# Nanobody interface with an Enterobacteriaceae prophage protein

The starting design is a nanobody (VHH) modelled against a prophage protein from Enterobacteriaceae, or possibly one domain of it.

Target sequence: MQEMTLAEASLQAQQVEVISRMIERMIERNHEEIDDHDLSVIAGLIKQLSSNVAVWLMTEEEKRGEQ

Starting design: EVQLVESGGGLVQPGGSLTLSCAASGFTFTDFLMAWYRQAPGKKRELVAGVNDFGRITYMDSVKGRFTISRDNAKNSVYLQMNSLRAEDTAVYYCAAINLSNLRNRYWGQGTLVTVSS

The two are predicted to dock like this:
């Protein structure tokens, strides 16, 4: 597994924001309930993207001596 | 109760190898970033390597190519394979579990001593 770059971390953070905003708009429009399977897949993707960004942030804090 | 129990430390000659293990319990393992830190005498504790639930890894520069972190979610365990050991790797090595929803919420093991000496 290769290390994440700043550009990759920025992109994945943007992906979380876009996905979250799309879900918010779907709920506001009173759509049919999101299928449990689709919700599980979406939640897993958000978890993965945000946890990858967290690894990058932790590395950056260590490099700057912030612990 | 959260527990992190390190093992595998010891005395080894320069150029040698060791494998550290950390067994975790008392929390949902897949919600945590798992990491190894080390603290040499007179120095601050520093991150050595980390890995999240999805396999994204980070290493400090001085250990890249020599150390390999891995985790086994079925066994609630994280490992550090240390090869080509040098005197400057001498430290107490700590297993850490870091809550991905709150990076300041960290649990620490008791540490295992690694001594690299002729």

Residues are numbered sequentially along each chain, not by an antibody scheme. All structures and outcomes here are computed predictions, untested by experiment.

The binder lies along a helical face of the target. In CDR1, D31 forms a salt bridge with target K47, and L33 rests on target V55 and M58. In CDR2, binder N52 hydrogen-bonds to target S51 and N52, F54 covers target K47 and Q48, and R56 reaches the target's N-terminal loop. CDR3 touches target S51, A54 and M58, while framework residues meet target E3, M58 and E62.

Each round mutates the best design so far, and only improvements are carried forward. Residues belong to the binder unless marked as the target's.

## CDR2 between the target's loop and helix

In round 1, the predicted grip of the R56F variant neither tightens nor loosens. Phenylalanine keeps arginine's packing against target M4, N52 and V55 but cannot make its hydrogen bond to the backbone of target Q2. Binder M60 gains contact with target E62. The lost bond appears dispensable or compensated, and R56 stays.

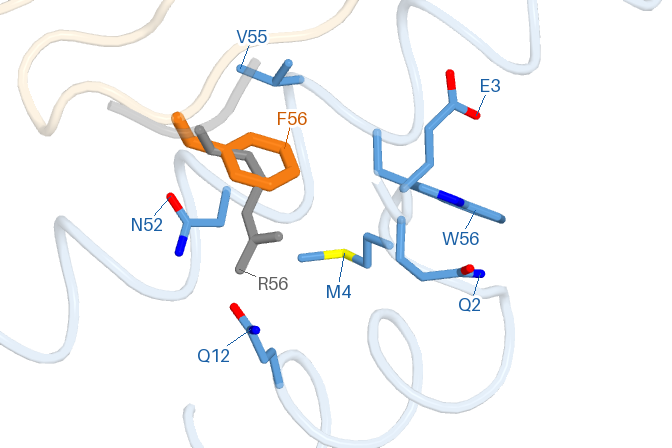
R56F near target Q2, M4, N52 and V55, with the old side chain gray, the new one orange and target residues blue. Throughout, dashed lines are the polar contacts of just the one model drawn; the discussion ignores those that don't recur across predictions.

Round 2 logs G55L, with predicted affinity maintained. Neither glycine nor leucine holds a steady contact here, so the added hydrophobic surface seems to go unused. Elsewhere, I98 loses contact with target M58. The mutation is not kept.

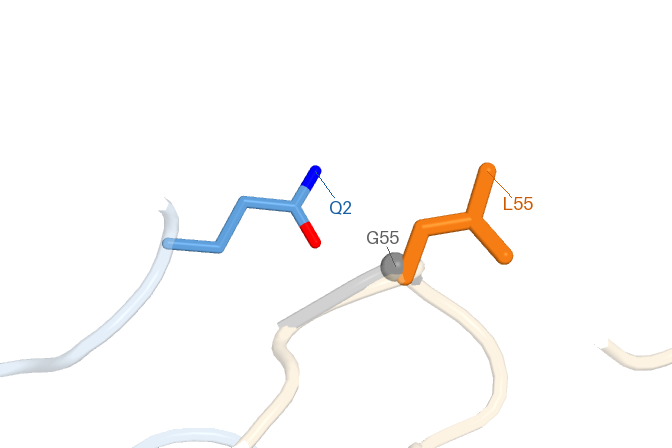
G55L beside target Q2.

Round 3, N52F+G55N+L103F, seems to hurt modelled binding badly and is dropped. The variant cannot be placed on the target with confidence. Phenylalanine cannot reproduce the hydrogen bonds from binder N52 to target S51 and N52, which is a plausible cause, although the other mutations may contribute.

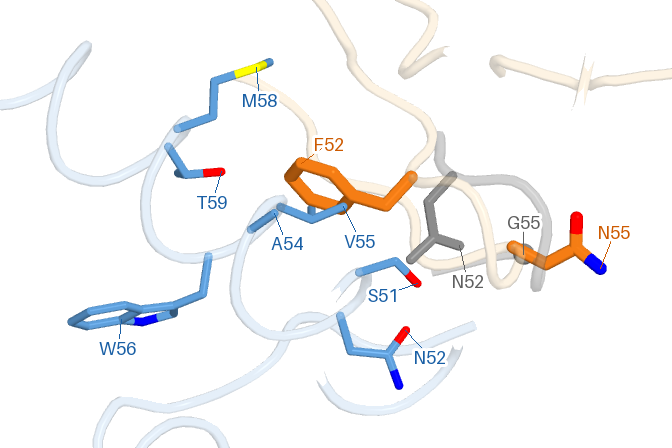
N52F and G55N laid onto the earlier design's pose, near target S51, N52 and V55.

## CDR1 along the helix

In round 4, the predicted grip of the L33I variant tightens. Leucine touches target V55 and M58; isoleucine keeps both and adds target A54. The two side chains are the same size, but isoleucine branches closer to the backbone, a shape that probably fits this hydrophobic patch more snugly. This becomes the best design so far.

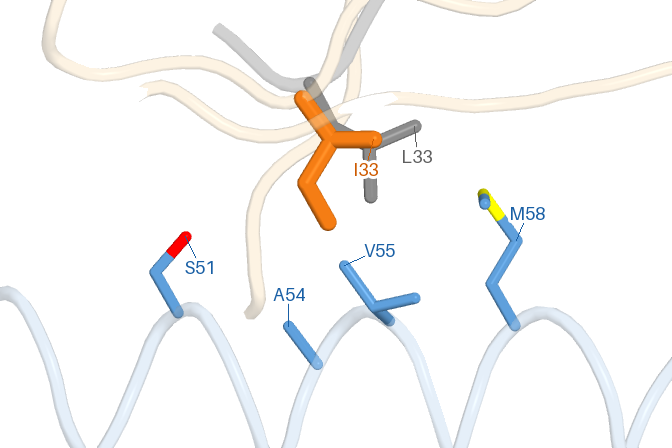
L33I with target S51, A54, V55 and M58.

Round 5 logs T30S, and computed affinity is maintained. The backbone of T30 hydrogen-bonds to target K47, whereas serine only grazes that residue. This contact appears to contribute little, and T30 stays.

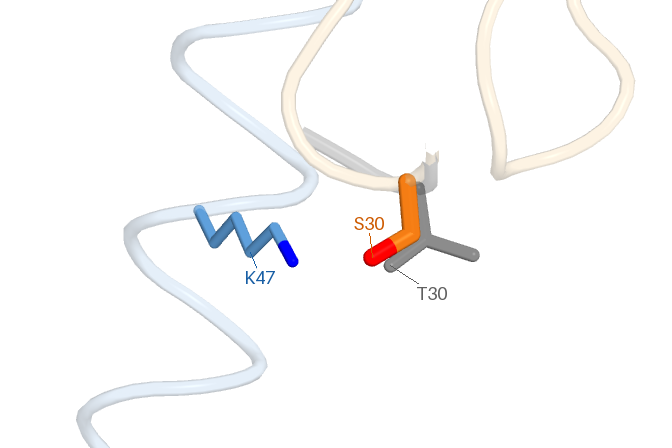
T30S beside target K47.

## The N-terminal loop and the hydrophobic patch

Round 6, R56A, seems to help predicted binding. Alanine gives up arginine's hydrogen bond to target Q2, but still touches target M4 and V55 and adds target N52. Next door, I57 gains backbone-to-backbone hydrogen bonds with target Q2 and M4, suggesting that removing the long side chain lets the two main chains pair. Binder E46 also no longer sits near the like-charged target E62. R56A joins L33I in the best design so far.

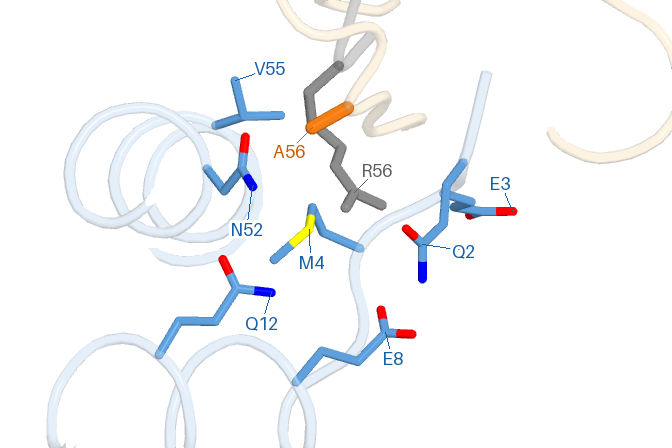
R56A with target Q2, E3, M4, N52 and V55.

In round 7, the modelled grip of the I98M variant is essentially unchanged. Both side chains lie against target M58, and a flexible hydrophobic group seems to serve as well as a branched one. I98 is retained.

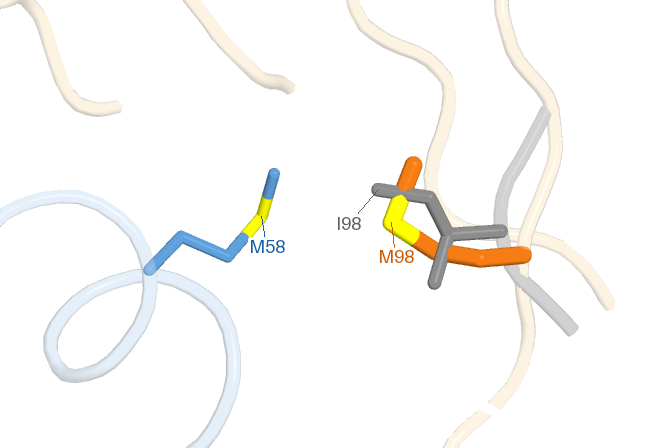
I98M beside target M58.

Round 8 logs N52L+D53G+A56Q, with predicted affinity greatly worsened. No reliable placement emerges. Leucine lacks the amide that binder N52 offers to target S51 and N52, glutamine restores bulk beside target M4, and glycine may loosen CDR2, although D53 has no steady contact to lose. These effects cannot be separated, and the set is discarded.

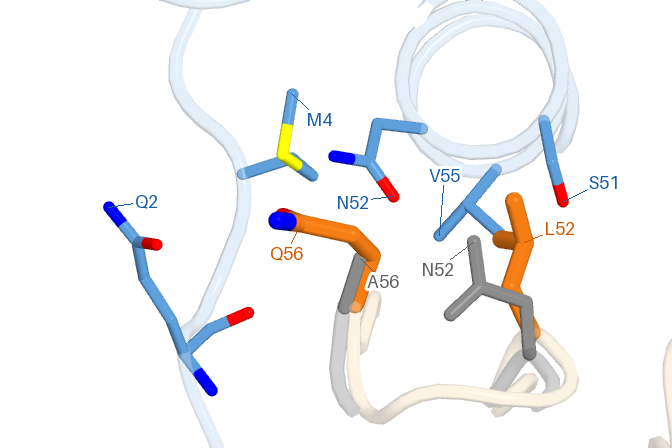
A56Q and N52L laid onto the earlier design's pose, near target Q2, M4, S51 and N52.

Round 9, G50L, seems to hurt computed binding. Glycine hardly reaches target V55 and M58, and leucine packs against both. However, I33 and L47 lose target M58, and M60 loses target T59. The larger residue probably crowds out its neighbours, at a cost that a new salt bridge from D61 to target K63 does not cover. G50 stays.

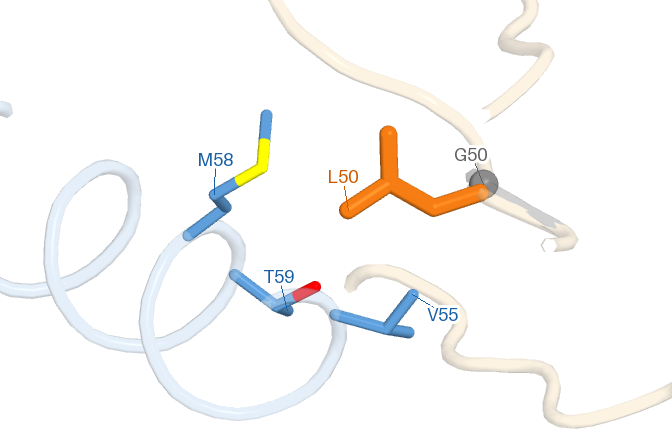
G50L with target V55, M58 and T59.

In round 10, the predicted grip of the N52F+F54E+I57H variant loosens sharply, and its position on the target is uncertain. The set removes the hydrogen-bonding amide of binder N52 and the ring covering target K47, Q48 and S51, and it alters the residue paired with the target's loop. Any of these could matter, and none is kept.

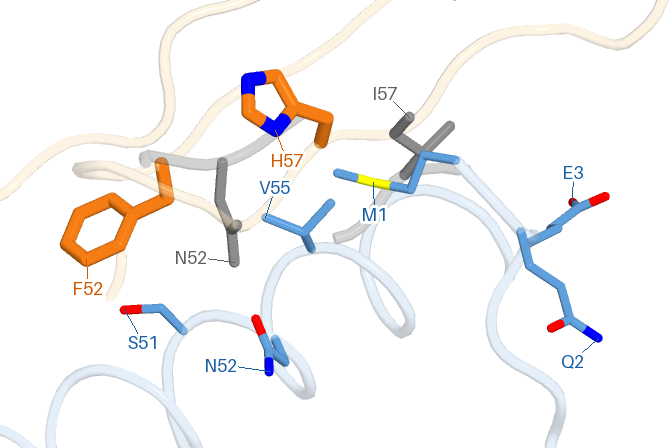
N52F and I57H with target M1, Q2, E3, S51 and N52.

Round 11 logs Y59W, with expected affinity worsened. Tyrosine brushes target E3 and T59, and tryptophan only the former. L47 loses target T59 and A56 loses target M4 and N52, so the larger ring may shift the binder's seating. Gains elsewhere, including a salt bridge from R106 to target E61, do not compensate. Y59 stays.

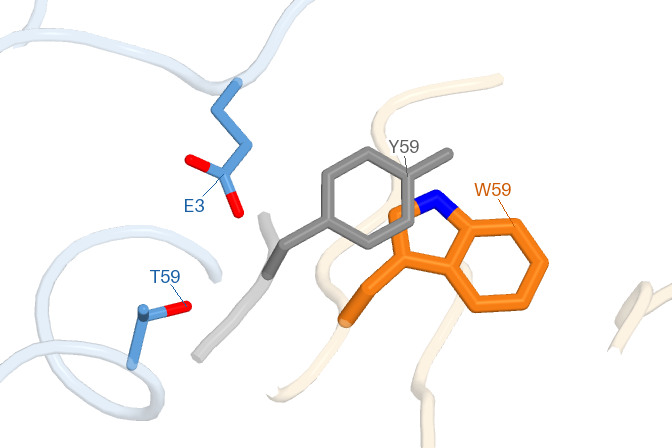
Y59W near target E3 and T59.

## CDR2 from target K47 to the N-terminus

Round 12, D53E+F54Y+L103P, seems to help predicted binding. Where aspartate has no steady contact, the longer E53 forms a salt bridge with target K47 and a hydrogen bond to target S51, while D31 loses its own bridge to that lysine. Y54 keeps the ring's packing and adds a hydrogen bond to target K47. P103 gives up leucine's faint touch on target A54. The CDR2 pair is the likelier source of the gain, but no variant isolates it. All three mutations enter the best design so far.

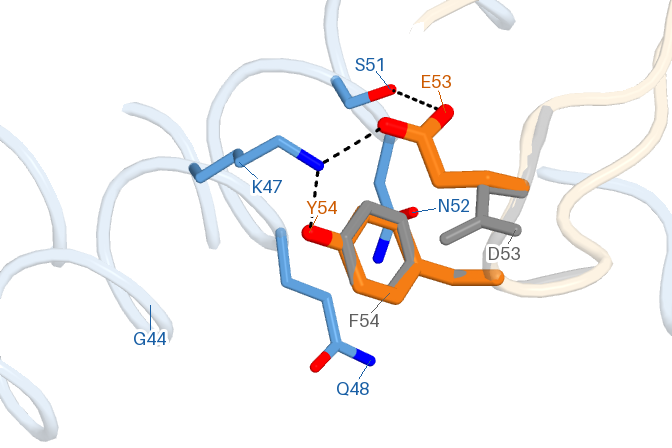
F54Y and D53E with target K47, Q48 and S51.

In round 13, the modelled grip of the G55T variant loosens. G55 by now makes a backbone hydrogen bond with target Q2. Threonine trades this for contact with target M1, which R71 loses. Glycine's conformational freedom probably permits the bond, which would explain why G55L is neutral in the starting design, where the bond is absent. G55 is retained.

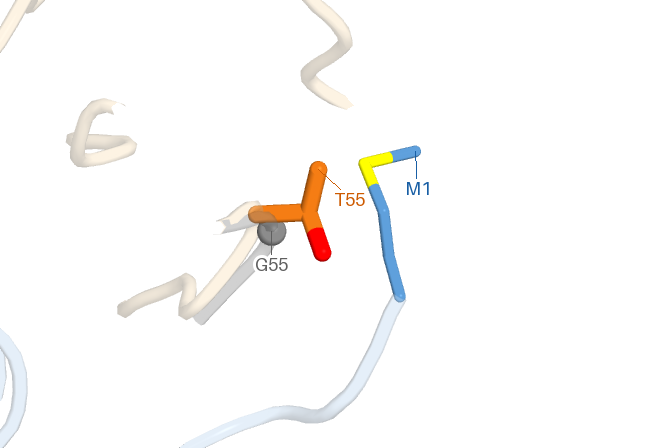
G55T beside target M1.

Round 14 logs I57G, with predicted affinity greatly worsened. Isoleucine rests on target M1 and E3 while its backbone pairs with target Q2 and M4. Glycine keeps only a marginal touch on target E3, and neighbouring G55 and A56 lose their contacts too. Glycine can form backbone bonds in principle, so a side chain here probably helps hold the strand in shape. I57 stays.

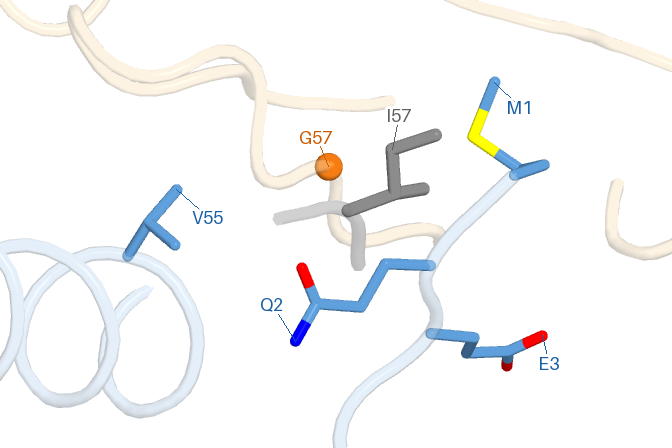
I57G with target M1, Q2, E3 and V55.

Round 15, T30Y+Y54H+I98L, seems to hurt computed binding and is dropped. Positions 30 and 98 remain in only glancing contact with target K47 and M58, respectively. The smaller histidine keeps target Q48 but loses tyrosine's hydrogen bond to target K47 and its packing against target K47 and S51. That makes Y54H the likeliest cause, though it is not tried alone.

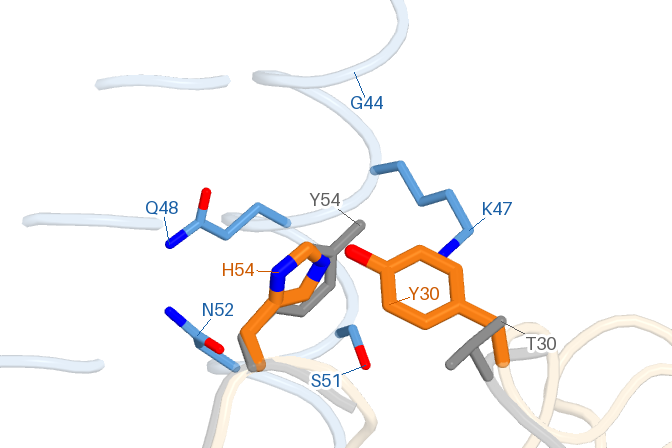
Y54H and T30Y with target K47, Q48 and S51.

In round 16, the predicted grip of the A56M variant loosens. Methionine keeps alanine's contacts with target M4 and N52 and adds target E3, but the backbone bonds from G55 to target Q2 and from I57 to target M4 disappear. As with arginine, a long side chain seems to hold the main chains apart. A56 stays.

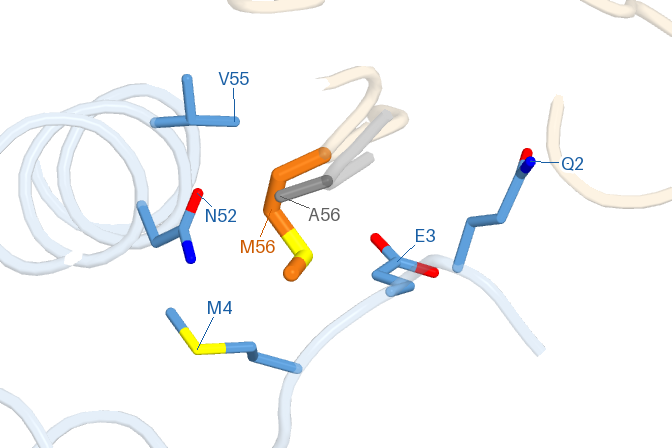
A56M with target Q2, E3, M4 and N52.

Round 17 logs N52R+E53D+I57T, with expected affinity greatly worsened and no dependable model of the complex. Arginine may be too long for the site of binder N52, aspartate probably falls short of target K47 again, and threonine offers less hydrophobic surface to target M1. Their shares of the loss are unknown, and the set is discarded.

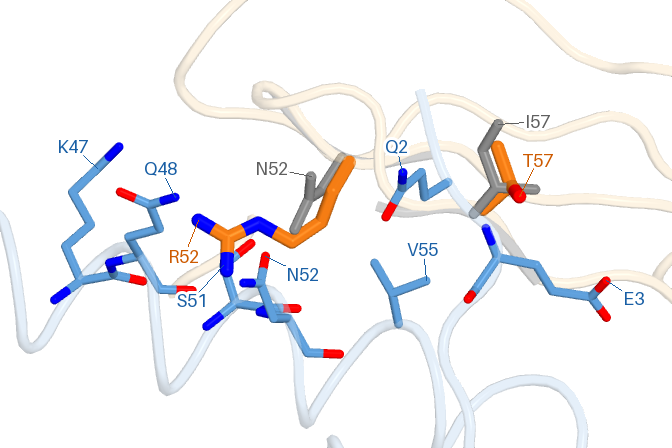
N52R and I57T laid onto the earlier design's pose, near target Q2, E3, S51 and N52.

## The CDR2 strand and CDR3

Round 18, I57S+Y59T+L100F, seems not to matter for predicted binding. S57 loses isoleucine's packing but preserves the backbone pairing and adds hydrogen bonds to target Q2 and E3. T59 likewise replaces packing against target E3 with hydrogen bonds, while F100 keeps target A54 and loses target S51. Polar contacts may be offsetting the lost packing. The set is not carried forward.

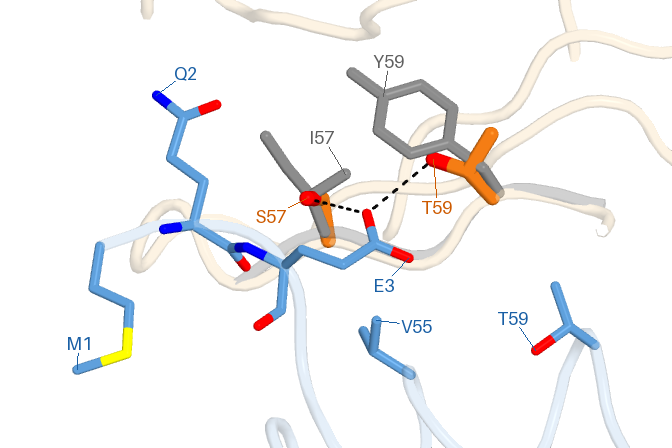
I57S and Y59T with target M1, Q2, E3 and T59.

In round 19, the computed grip of the L100I variant neither tightens nor loosens. Both isomers touch target S51 and A54, so the branch point seems to matter less here than at position 33. L100 stays.

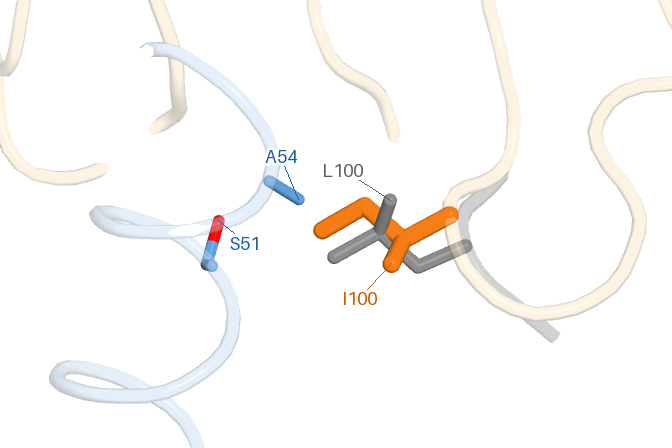
L100I with target S51 and A54.

## The whole interface

The best design overall comes from round 12 and carries L33I+D53E+F54Y+R56A+L103P. It is predicted to bind far better than the starting design, with moderate confidence in the modelled interface.

Final design: EVQLVESGGGLVQPGGSLTLSCAASGFTFTDFIMAWYRQAPGKKRELVAGVNEYGAITYMDSVKGRFTISRDNAKNSVYLQMNSLRAEDTAVYYCAAINLSNPRNRYWGQGTLVTVSS

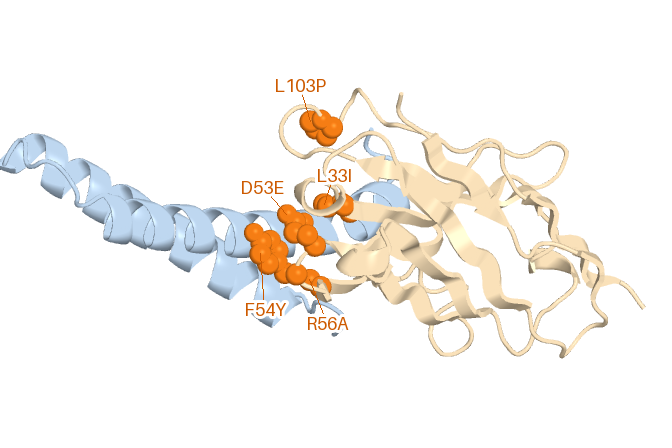
The final complex, with the target pale blue, the binder pale orange and side chains that differ from the start as orange spheres.

The predictions favor a binder whose CDR2 engages both the target's helix and its N-terminal loop. On the helix, they favor E53 and Y54 together, a long acidic side chain and a hydrogen-bonding aromatic around target K47 and S51. Binder N52 appears worth keeping for its hydrogen bonds: every variant replacing it fares far worse, though each carries other mutations too.

Along the loop, the predictions favor backbone pairing with target Q2 and M4, supported by glycine at 55, a small alanine at 56 and isoleucine at 57. Serine also preserves the pairing at 57 in the one combination tried. Over target V55 and M58, they favor hydrophobic packing from I33, supported by L47 and T58, with G50 leaving room. Positions 30, 98 and 100 tolerate conservative changes.

They disfavor added bulk at 50, 56 and 59, threonine at 55 and glycine at 57. Against this target, a new side-chain contact is not expected to pay when it displaces neighbouring packing or breaks the backbone pairing.